Client: The target is a probable thymidylate kinase from Archaea: MFIVFEGIDGSGKTTQSGLLAKKLNAFWTCEPSNSSVGKLIREILSGKIKVDDKTLALLFAADRVEHTKLIKEELKRRDVVCDRYLYSSIAYQSIAGVDEDFIKSINRYALKPDVVFLLIVDIETALKRVKTKDIFEKKDFLEKVQNKYLELAEEYNFIVIDTTKKSINEIHKEILEYLKEYNKVYKL

The starting nanobody, numbered sequentially along its chain, is: QVQLVESGGGSVQAGGSLRLSCAASGNTDLLLYMGWFRQAPGKEREGVAALPYGGTEKYYADSVKGRFTVSLDNAKNTVYLQMNSLKPEDTALYYCAATELAPFEGLLELEKWQYWGQGTQVTVSA

The predicted pose of the binder on its target:
């Protein structure tokens, strides 16, 4: 089973993807991956290297092509839980000004997840978790990104979980309950 | 309330090997990472090695890469440190650590780690 977690930073997606991977004895992975392309992307995101927004979109797509090969191999043996995937590229880069149809086109080789969890959070709560330095600029951008994620949730049928005012354990149990119901409806 | 108990410390000659073990007990369901830190006399505590539950990626300090191997038995909640080609500079009190936090960056930084063992002494003689 290929399970994806999406959300803005501070939503709890990394913690929750790790807990689910541990519970399922699944392969826990993320994007950007640990590849050479993934490392370059992290240098760009940190501000060490500046590139055009379309270049960054292509680099994420390239990293995802190679990462998909690893995901497919692991799926032969166990479930895979991925922290960020295609939908991060659509949400962040379309809000950054890259044409959405371009982003979808360059990612046409992406593996379709079985389940996508979108973790949403109150923006003020997210900002407190991630030590923002430019609150006004980051606040407005994150609001647009999370609204874009909610549009994608309707398009791709994500399971939306509000993490505001919930403990780590409460959210983890809610995720497990959704997977139980998913398996009853879509699997024998 | 997580408790960590280290074992396997001792004295060895340079070039020798030791295997450290650390068992976690208590409320371990939310643990995401386990790892090893060390503190030599008169020095600050430093990260040695760490890994996640369920993942394959292992993290090492540059000073131990190629000589030390970290592993984790999920069923026993036990992290191991296989230390090979030991040097006198590896002499330290070795601490087991665990965390419920998800730090992809700076994993070997002390502030990311919530639970600590009492430590086990490793002494490497010339």
């Amino acid at each position: 089973m290929f399970i994806v977690f999406e959300g803005i930073d501070g939503s709890g997606k990394t913690t929750q993807s790790g807990l689910l991977a541990k519970k399922l004895n699944a392969f826990w992975t993320c994007e950007p991956s640990n590849s050479s392309v993934g490392k370059l992307i992290r240098e760009i995101l940190s501000g060490k290297i500046k590139v055009d927004d379309k270049t960054l979109a292509l680099l994420f797509a390239a990293d995802r092509v190679e990462h998909t090969k690893l995901i497919k191999e692991e799926l032969k043996r166990r479930d895979v839980v991925c922290d960020r995937y295609l939908y991060s590229s659509i949400a962040y880069q379309s809000i950054a000004g890259v044409d959405e149809d371009f982003i979808k086109s360059i990612n046409r080789y992406a593996l379709k997840p079985d389940v996508v969890f979108l973790l949403i959070v109150d923006i003020e709560t997210a900002l407190k978790r991630v030590k923002t330095k430019d609150i006004f600029e980051k606040k407005d951008f994150l609001e647009k990104v999370q609204n874009k994620y909610l549009e994608l949730a309707e398009e791709y049928n994500f399971i939306v979980i509000d993490t505001t005012k919930k403990s780590i354990n409460e959210i983890h149990k809610e995720i497990l309950e959704y997977l139980k119901e998913y398996n009853k409806v879509y699997k024998l | 309330q997580v408790q960590l108990v280290e074992s396997g410390g001792g004295s060895v000659q340079a070039g020798g090997s030791l295997r450290l073990s650390c068992a976690a007990s208590g409320n371990t369901d939310l643990l995401l990472y386990m790892g090893w830190f060390r503190q030599a006399p008169g020095k600050e505590r430093e990260g040695v090695a760490a890994l996640p539950y369920g993942g394959t990626e292992k993290y090492y300090a540059d000073s131990v890469k190629g000589r030390f191997t970290v592993s984790l038995d999920n069923a026993k909640n036990t992290v191991y440190l296989q230390m090979n080609s030991l040097k006198p500079e590896d002499t330290a009190l070795y601490y087991c650590a665990a965390t419920e936090l998800a730090p992809f960056e700076g994993l070997l930084e002390l502030e990311k780690w919530q639970y600590w063992g009492q430590g086990t002494q490793v002494t490497v003689s010339a």

Consultant: Every structure and outcome here is a model's prediction, not an experimental measurement.

Client: Would D29Q with F104L tighten or loosen the grip on the target?

Consultant: Loosen it, by prediction. In the starting design, D29 in CDR1 hydrogen-bonds through its backbone to the target's K22, and F104 in CDR3 rests against target residues T14, W28 and C30. The variant has no reliable placement, so either substitution could be responsible.

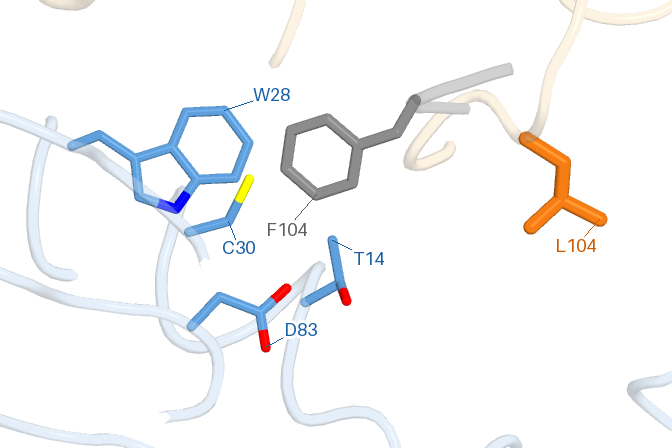
F104L overlaid on the earlier pose near T14, W28, C30 and D83, with the old side chain gray, the new one orange and target residues blue. Throughout, dashed lines are the polar contacts of just the one model drawn; the description keeps to bonds found in a majority of the models.

Client: What is your verdict on L32V with G55V: a help, a hindrance, or neither?

Consultant: A predicted hindrance. L32 in CDR1 lies against the target's helical T15, G18 and L19, while G55 in CDR2 only grazes its W28. Afterwards, the model cannot settle on a pose. Valine may be too short at 32 or too restrictive at 55.

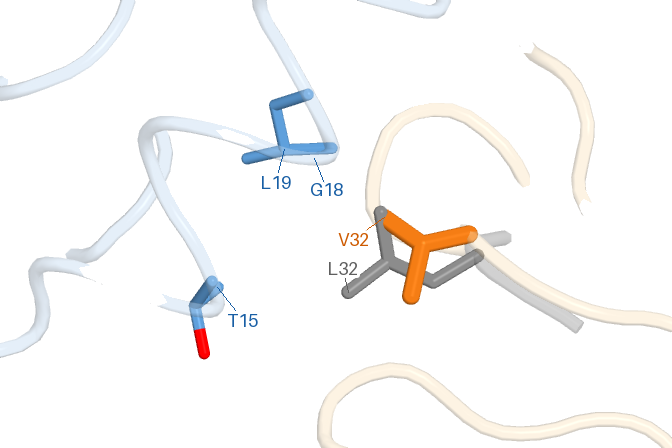
L32V beside target residues T15, G18 and L19.

Client: Any binding penalty from Y33A?

Consultant: None; it's a predicted bonus, and this becomes the best design so far. Y33 in CDR1 leans on the target's W28, whereas alanine makes no lasting contact. The contacts don't explain the gain.

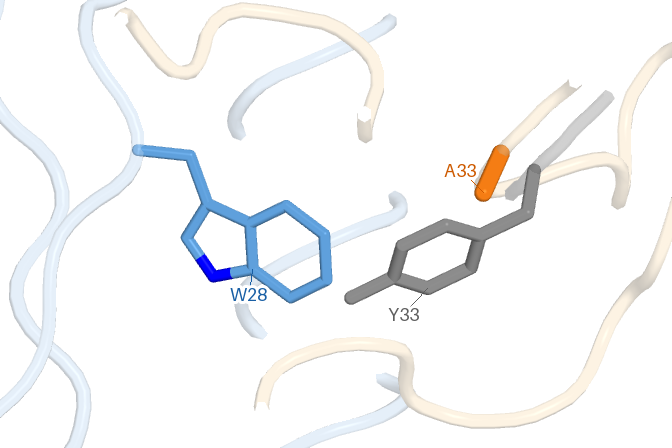
Y33A beside the target's W28.

Client: Describe how T56I binds compared with the best design so far.

Consultant: About equally well in the model, so it isn't kept. Threonine and isoleucine at this CDR2 position both touch the target's F27, suggesting the hydroxyl is dispensable.

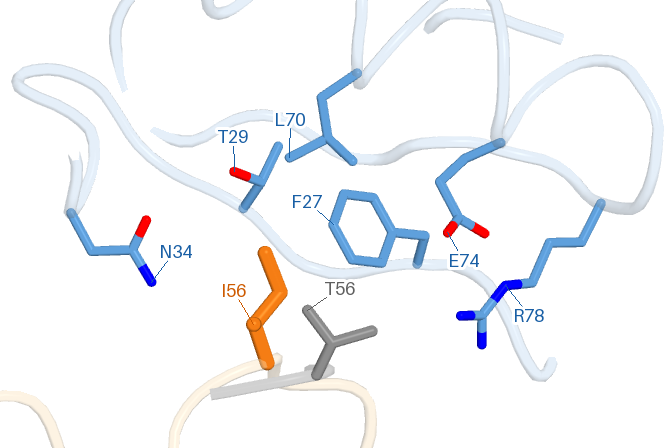
T56I with nearby target residues, including F27, E74 and R78.

Client: Does T56D with F104M leave binding unchanged?

Consultant: No, predicted binding goes down. D56 keeps the contact with the target's F27 and forms a salt bridge with its R78, but also sits near its negatively charged E74. M104 retains target contacts W28 and C30, trading T29 for T14. Charge repulsion or the missing aromatic ring could be the cost.

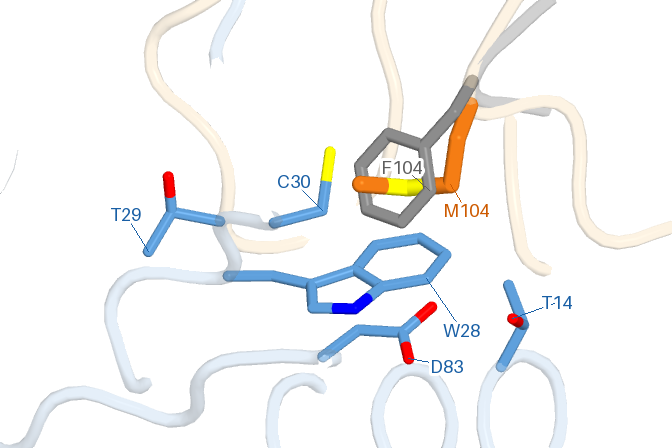
F104M among target residues T14, W28, T29, C30 and D83.

Client: Would Y53K tighten or loosen the grip?

Consultant: Loosen it greatly, the model predicts. Y53 in CDR2 lies against the target's K22, and with lysine no convincing pose emerges. An aromatic ring suits a lysine's hydrocarbon stem, whereas a second positive charge might repel it.

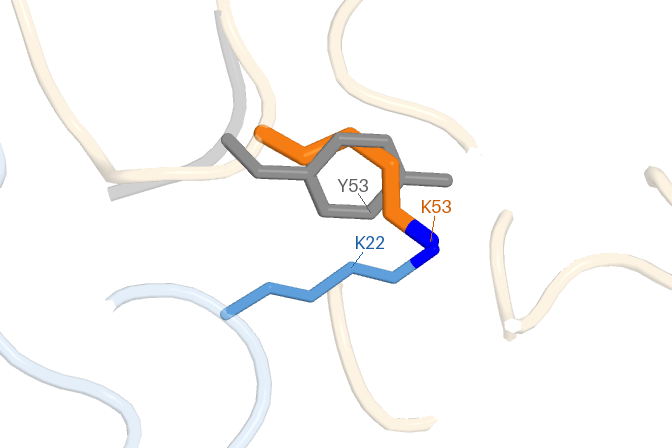
Y53K overlaid on the earlier pose beside the target's K22.

Client: And A33H with W113F: help, hindrance, or neither?

Consultant: Neither, by prediction, so A33 stays. H33 restores a contact with the target's W28, which the binder's A102 now touches too. Position 113 in CDR3 has no consistent target contact with either residue. Extra contacts need not mean a better design.

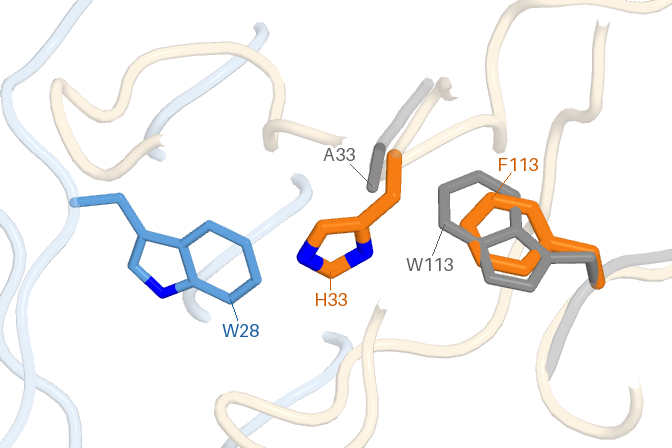
The A33H and W113F variant, with the target's W28.

Client: Is there a penalty for G54L with E105Y?

Consultant: Yes, a large predicted one. G54 in CDR2 makes a backbone hydrogen bond to the target's R78, and E105 in CDR3 forms a salt bridge with its R42. The variant cannot be placed confidently. Leucine may crowd the loop, and tyrosine cannot replace the charge pairing, but their effects aren't separable.

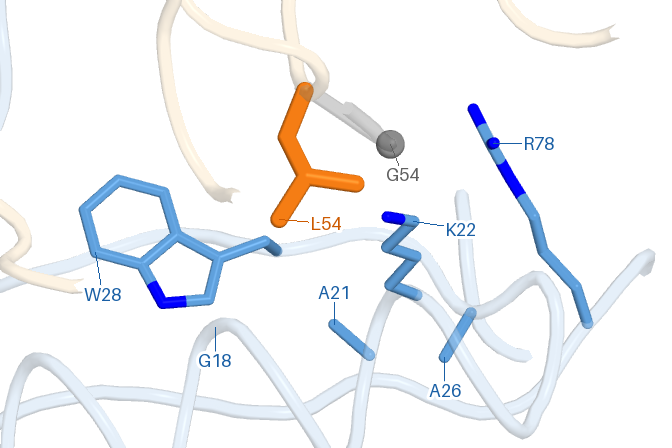
G54L with nearby target residues, including K22, W28 and R78.

Client: How does T56I with P103L compare with the best design so far?

Consultant: It is predicted to bind more tightly, and both substitutions carry forward. I56 still meets the target's F27. In CDR3, P103 rests on the target's W28; L103 only brushes it, while the binder's A102 gains contact there. Since T56I alone is neutral, P103L probably matters, alone or with it, perhaps by letting the loop resettle.

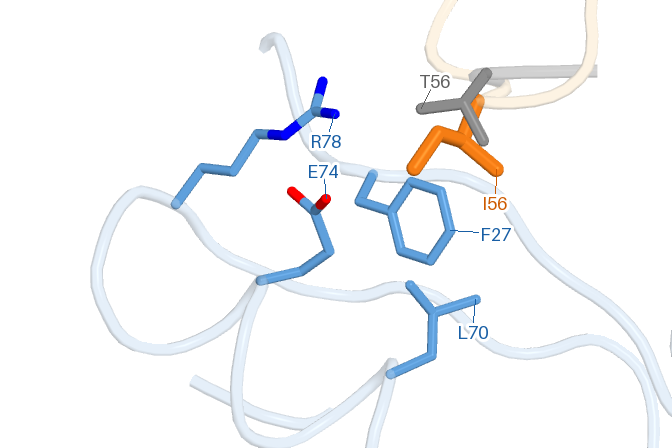
T56I near target residues F27, L70, E74 and R78.

Client: Does T28V leave binding unchanged?

Consultant: Yes, essentially, in the model, so T28 stays. This CDR1 position hydrogen-bonds to the target's K22 through its backbone, which valine does too.

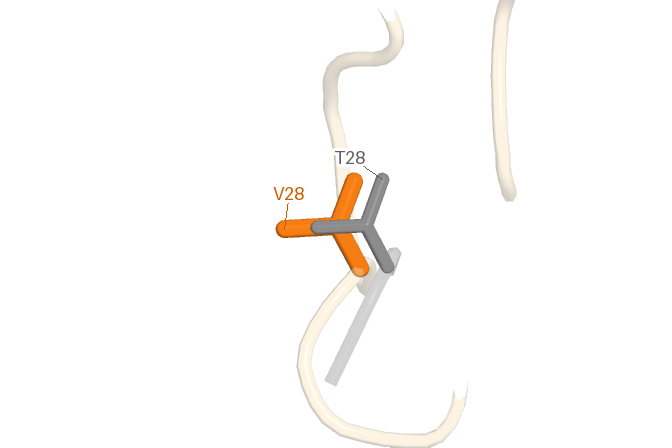
T28V, with no target residue close enough to draw.

Client: Would F104N tighten the grip or loosen it?

Consultant: The prediction is a looser grip. F104 now spans target residues T14, W28, T29, C30 and D83, while asparagine reaches only W28 and C30. It is probably too small to cover this site.

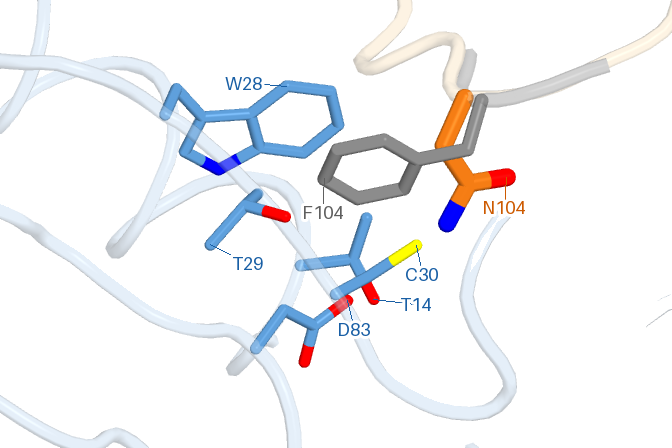
F104N among target residues T14, W28, T29, C30 and D83.

Client: Your verdict on Y53H?

Consultant: A major hindrance, as modelled. Histidine still touches the target's K22, but the binder's framework N74 loses its hydrogen bond to the target's N25. Tyrosine's larger ring may help hold this region in position.

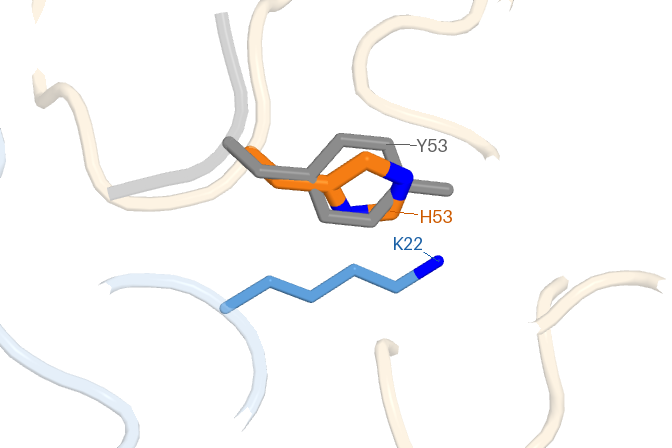
Y53H beside the target's K22.

Client: Any penalty from G54L with Y59H?

Consultant: Yes, a heavy one is predicted. G54 now forms a backbone-to-backbone hydrogen bond with the target's W28, while Y59 in CDR2 scarcely reaches its N34. The variant finds no dependable pose. Both G54L variants fare badly, suggesting this close approach needs glycine, though neither tests it alone.

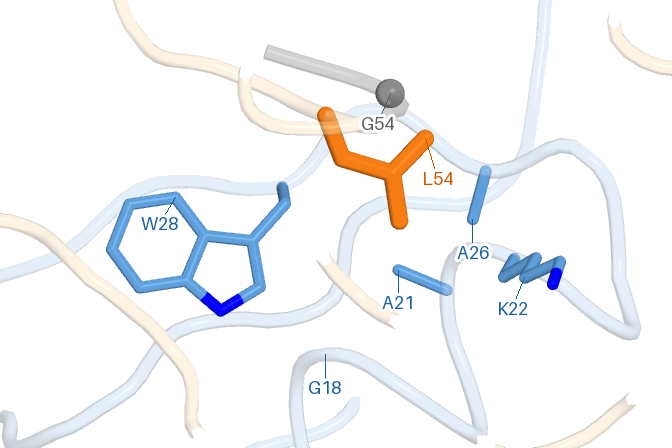
G54L with nearby target residues, including K22, A26 and W28.

Client: Describe how F104H binds relative to the best design so far.

Consultant: More tightly, by prediction, so it is kept. Histidine gives up the target's T14 and T29 but stays against W28, C30 and D83, adding a hydrogen bond to D83. It plausibly combines flat ring packing with a polar partner for that carboxylate, which asparagine doesn't reach.

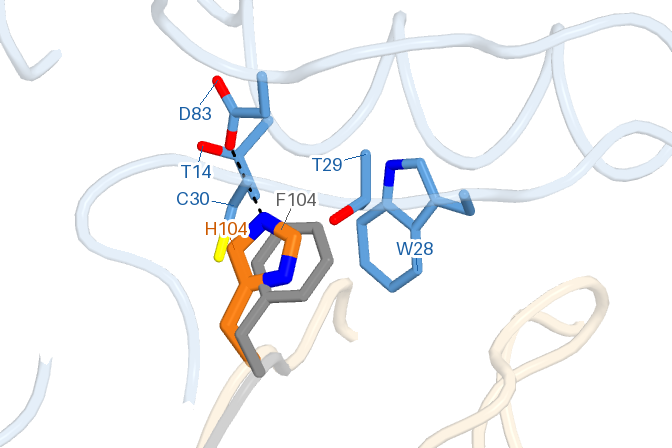
F104H among target residues T14, W28, T29, C30 and D83.

Client: Does L31Q leave binding unchanged?

Consultant: No, predicted binding drops sharply. L31 in CDR1 hydrogen-bonds through its backbone to the target's K22, and the variant has no trustworthy pose. Glutamine could offer the same backbone, so that bond doesn't explain the loss; leucine's hydrophobic side chain may support the loop.

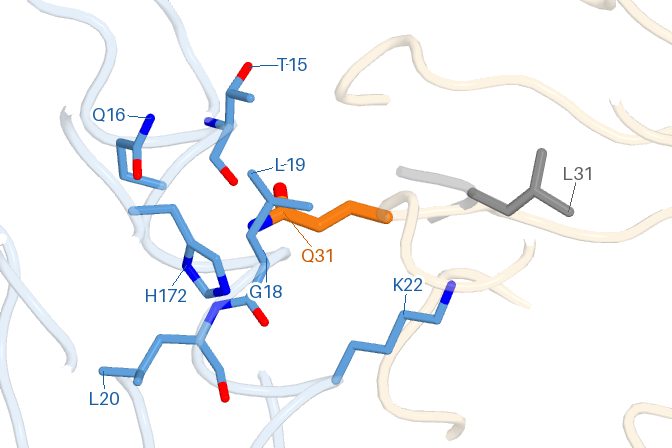
L31Q overlaid on the earlier pose near target residues including G18, L19 and K22.

Client: Which design is best overall?

Consultant: The one carrying Y33A, T56I, P103L and F104H, predicted to bind far better than the start, with a confidently modelled interface: QVQLVESGGGSVQAGGSLRLSCAASGNTDLLLAMGWFRQAPGKEREGVAALPYGGIEKYYADSVKGRFTVSLDNAKNTVYLQMNSLKPEDTALYYCAATELALHEGLLELEKWQYWGQGTQVTVSA

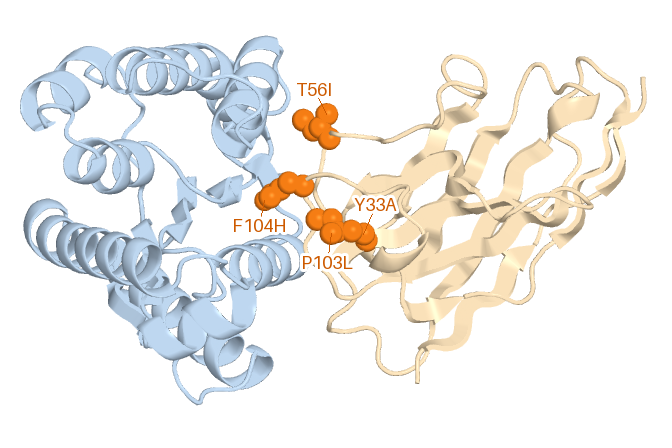
The final complex, target pale blue and binder pale orange, with side chains that differ from the start as orange spheres.

Client: What does this target want from a binder?

Consultant: The predictions favor an interface built around the target's K22 and W28. K22 takes backbone hydrogen bonds from binder positions 28, 29 and 31 and contact from tyrosine at 53, with the binder's N74 bonding to the target's N25 nearby. Leucines at 30 and 32 cover the target's helix at L19, and leucine is preferred at 31.

Around the target's W28, they favor glycine at binder position 54, contacts from P52 and A102, and histidine at 104, which also bonds to the target's D83. Alanine suffices at 33, and isoleucine at 56, against the target's F27, works together with leucine at 103.

They argue against lysine or histidine at 53, glutamine at 31 and asparagine at 104. Leucine at 54, valine at 32, aspartate at 56 and leucine or methionine at 104 also look unfavorable, though each appears only alongside another substitution.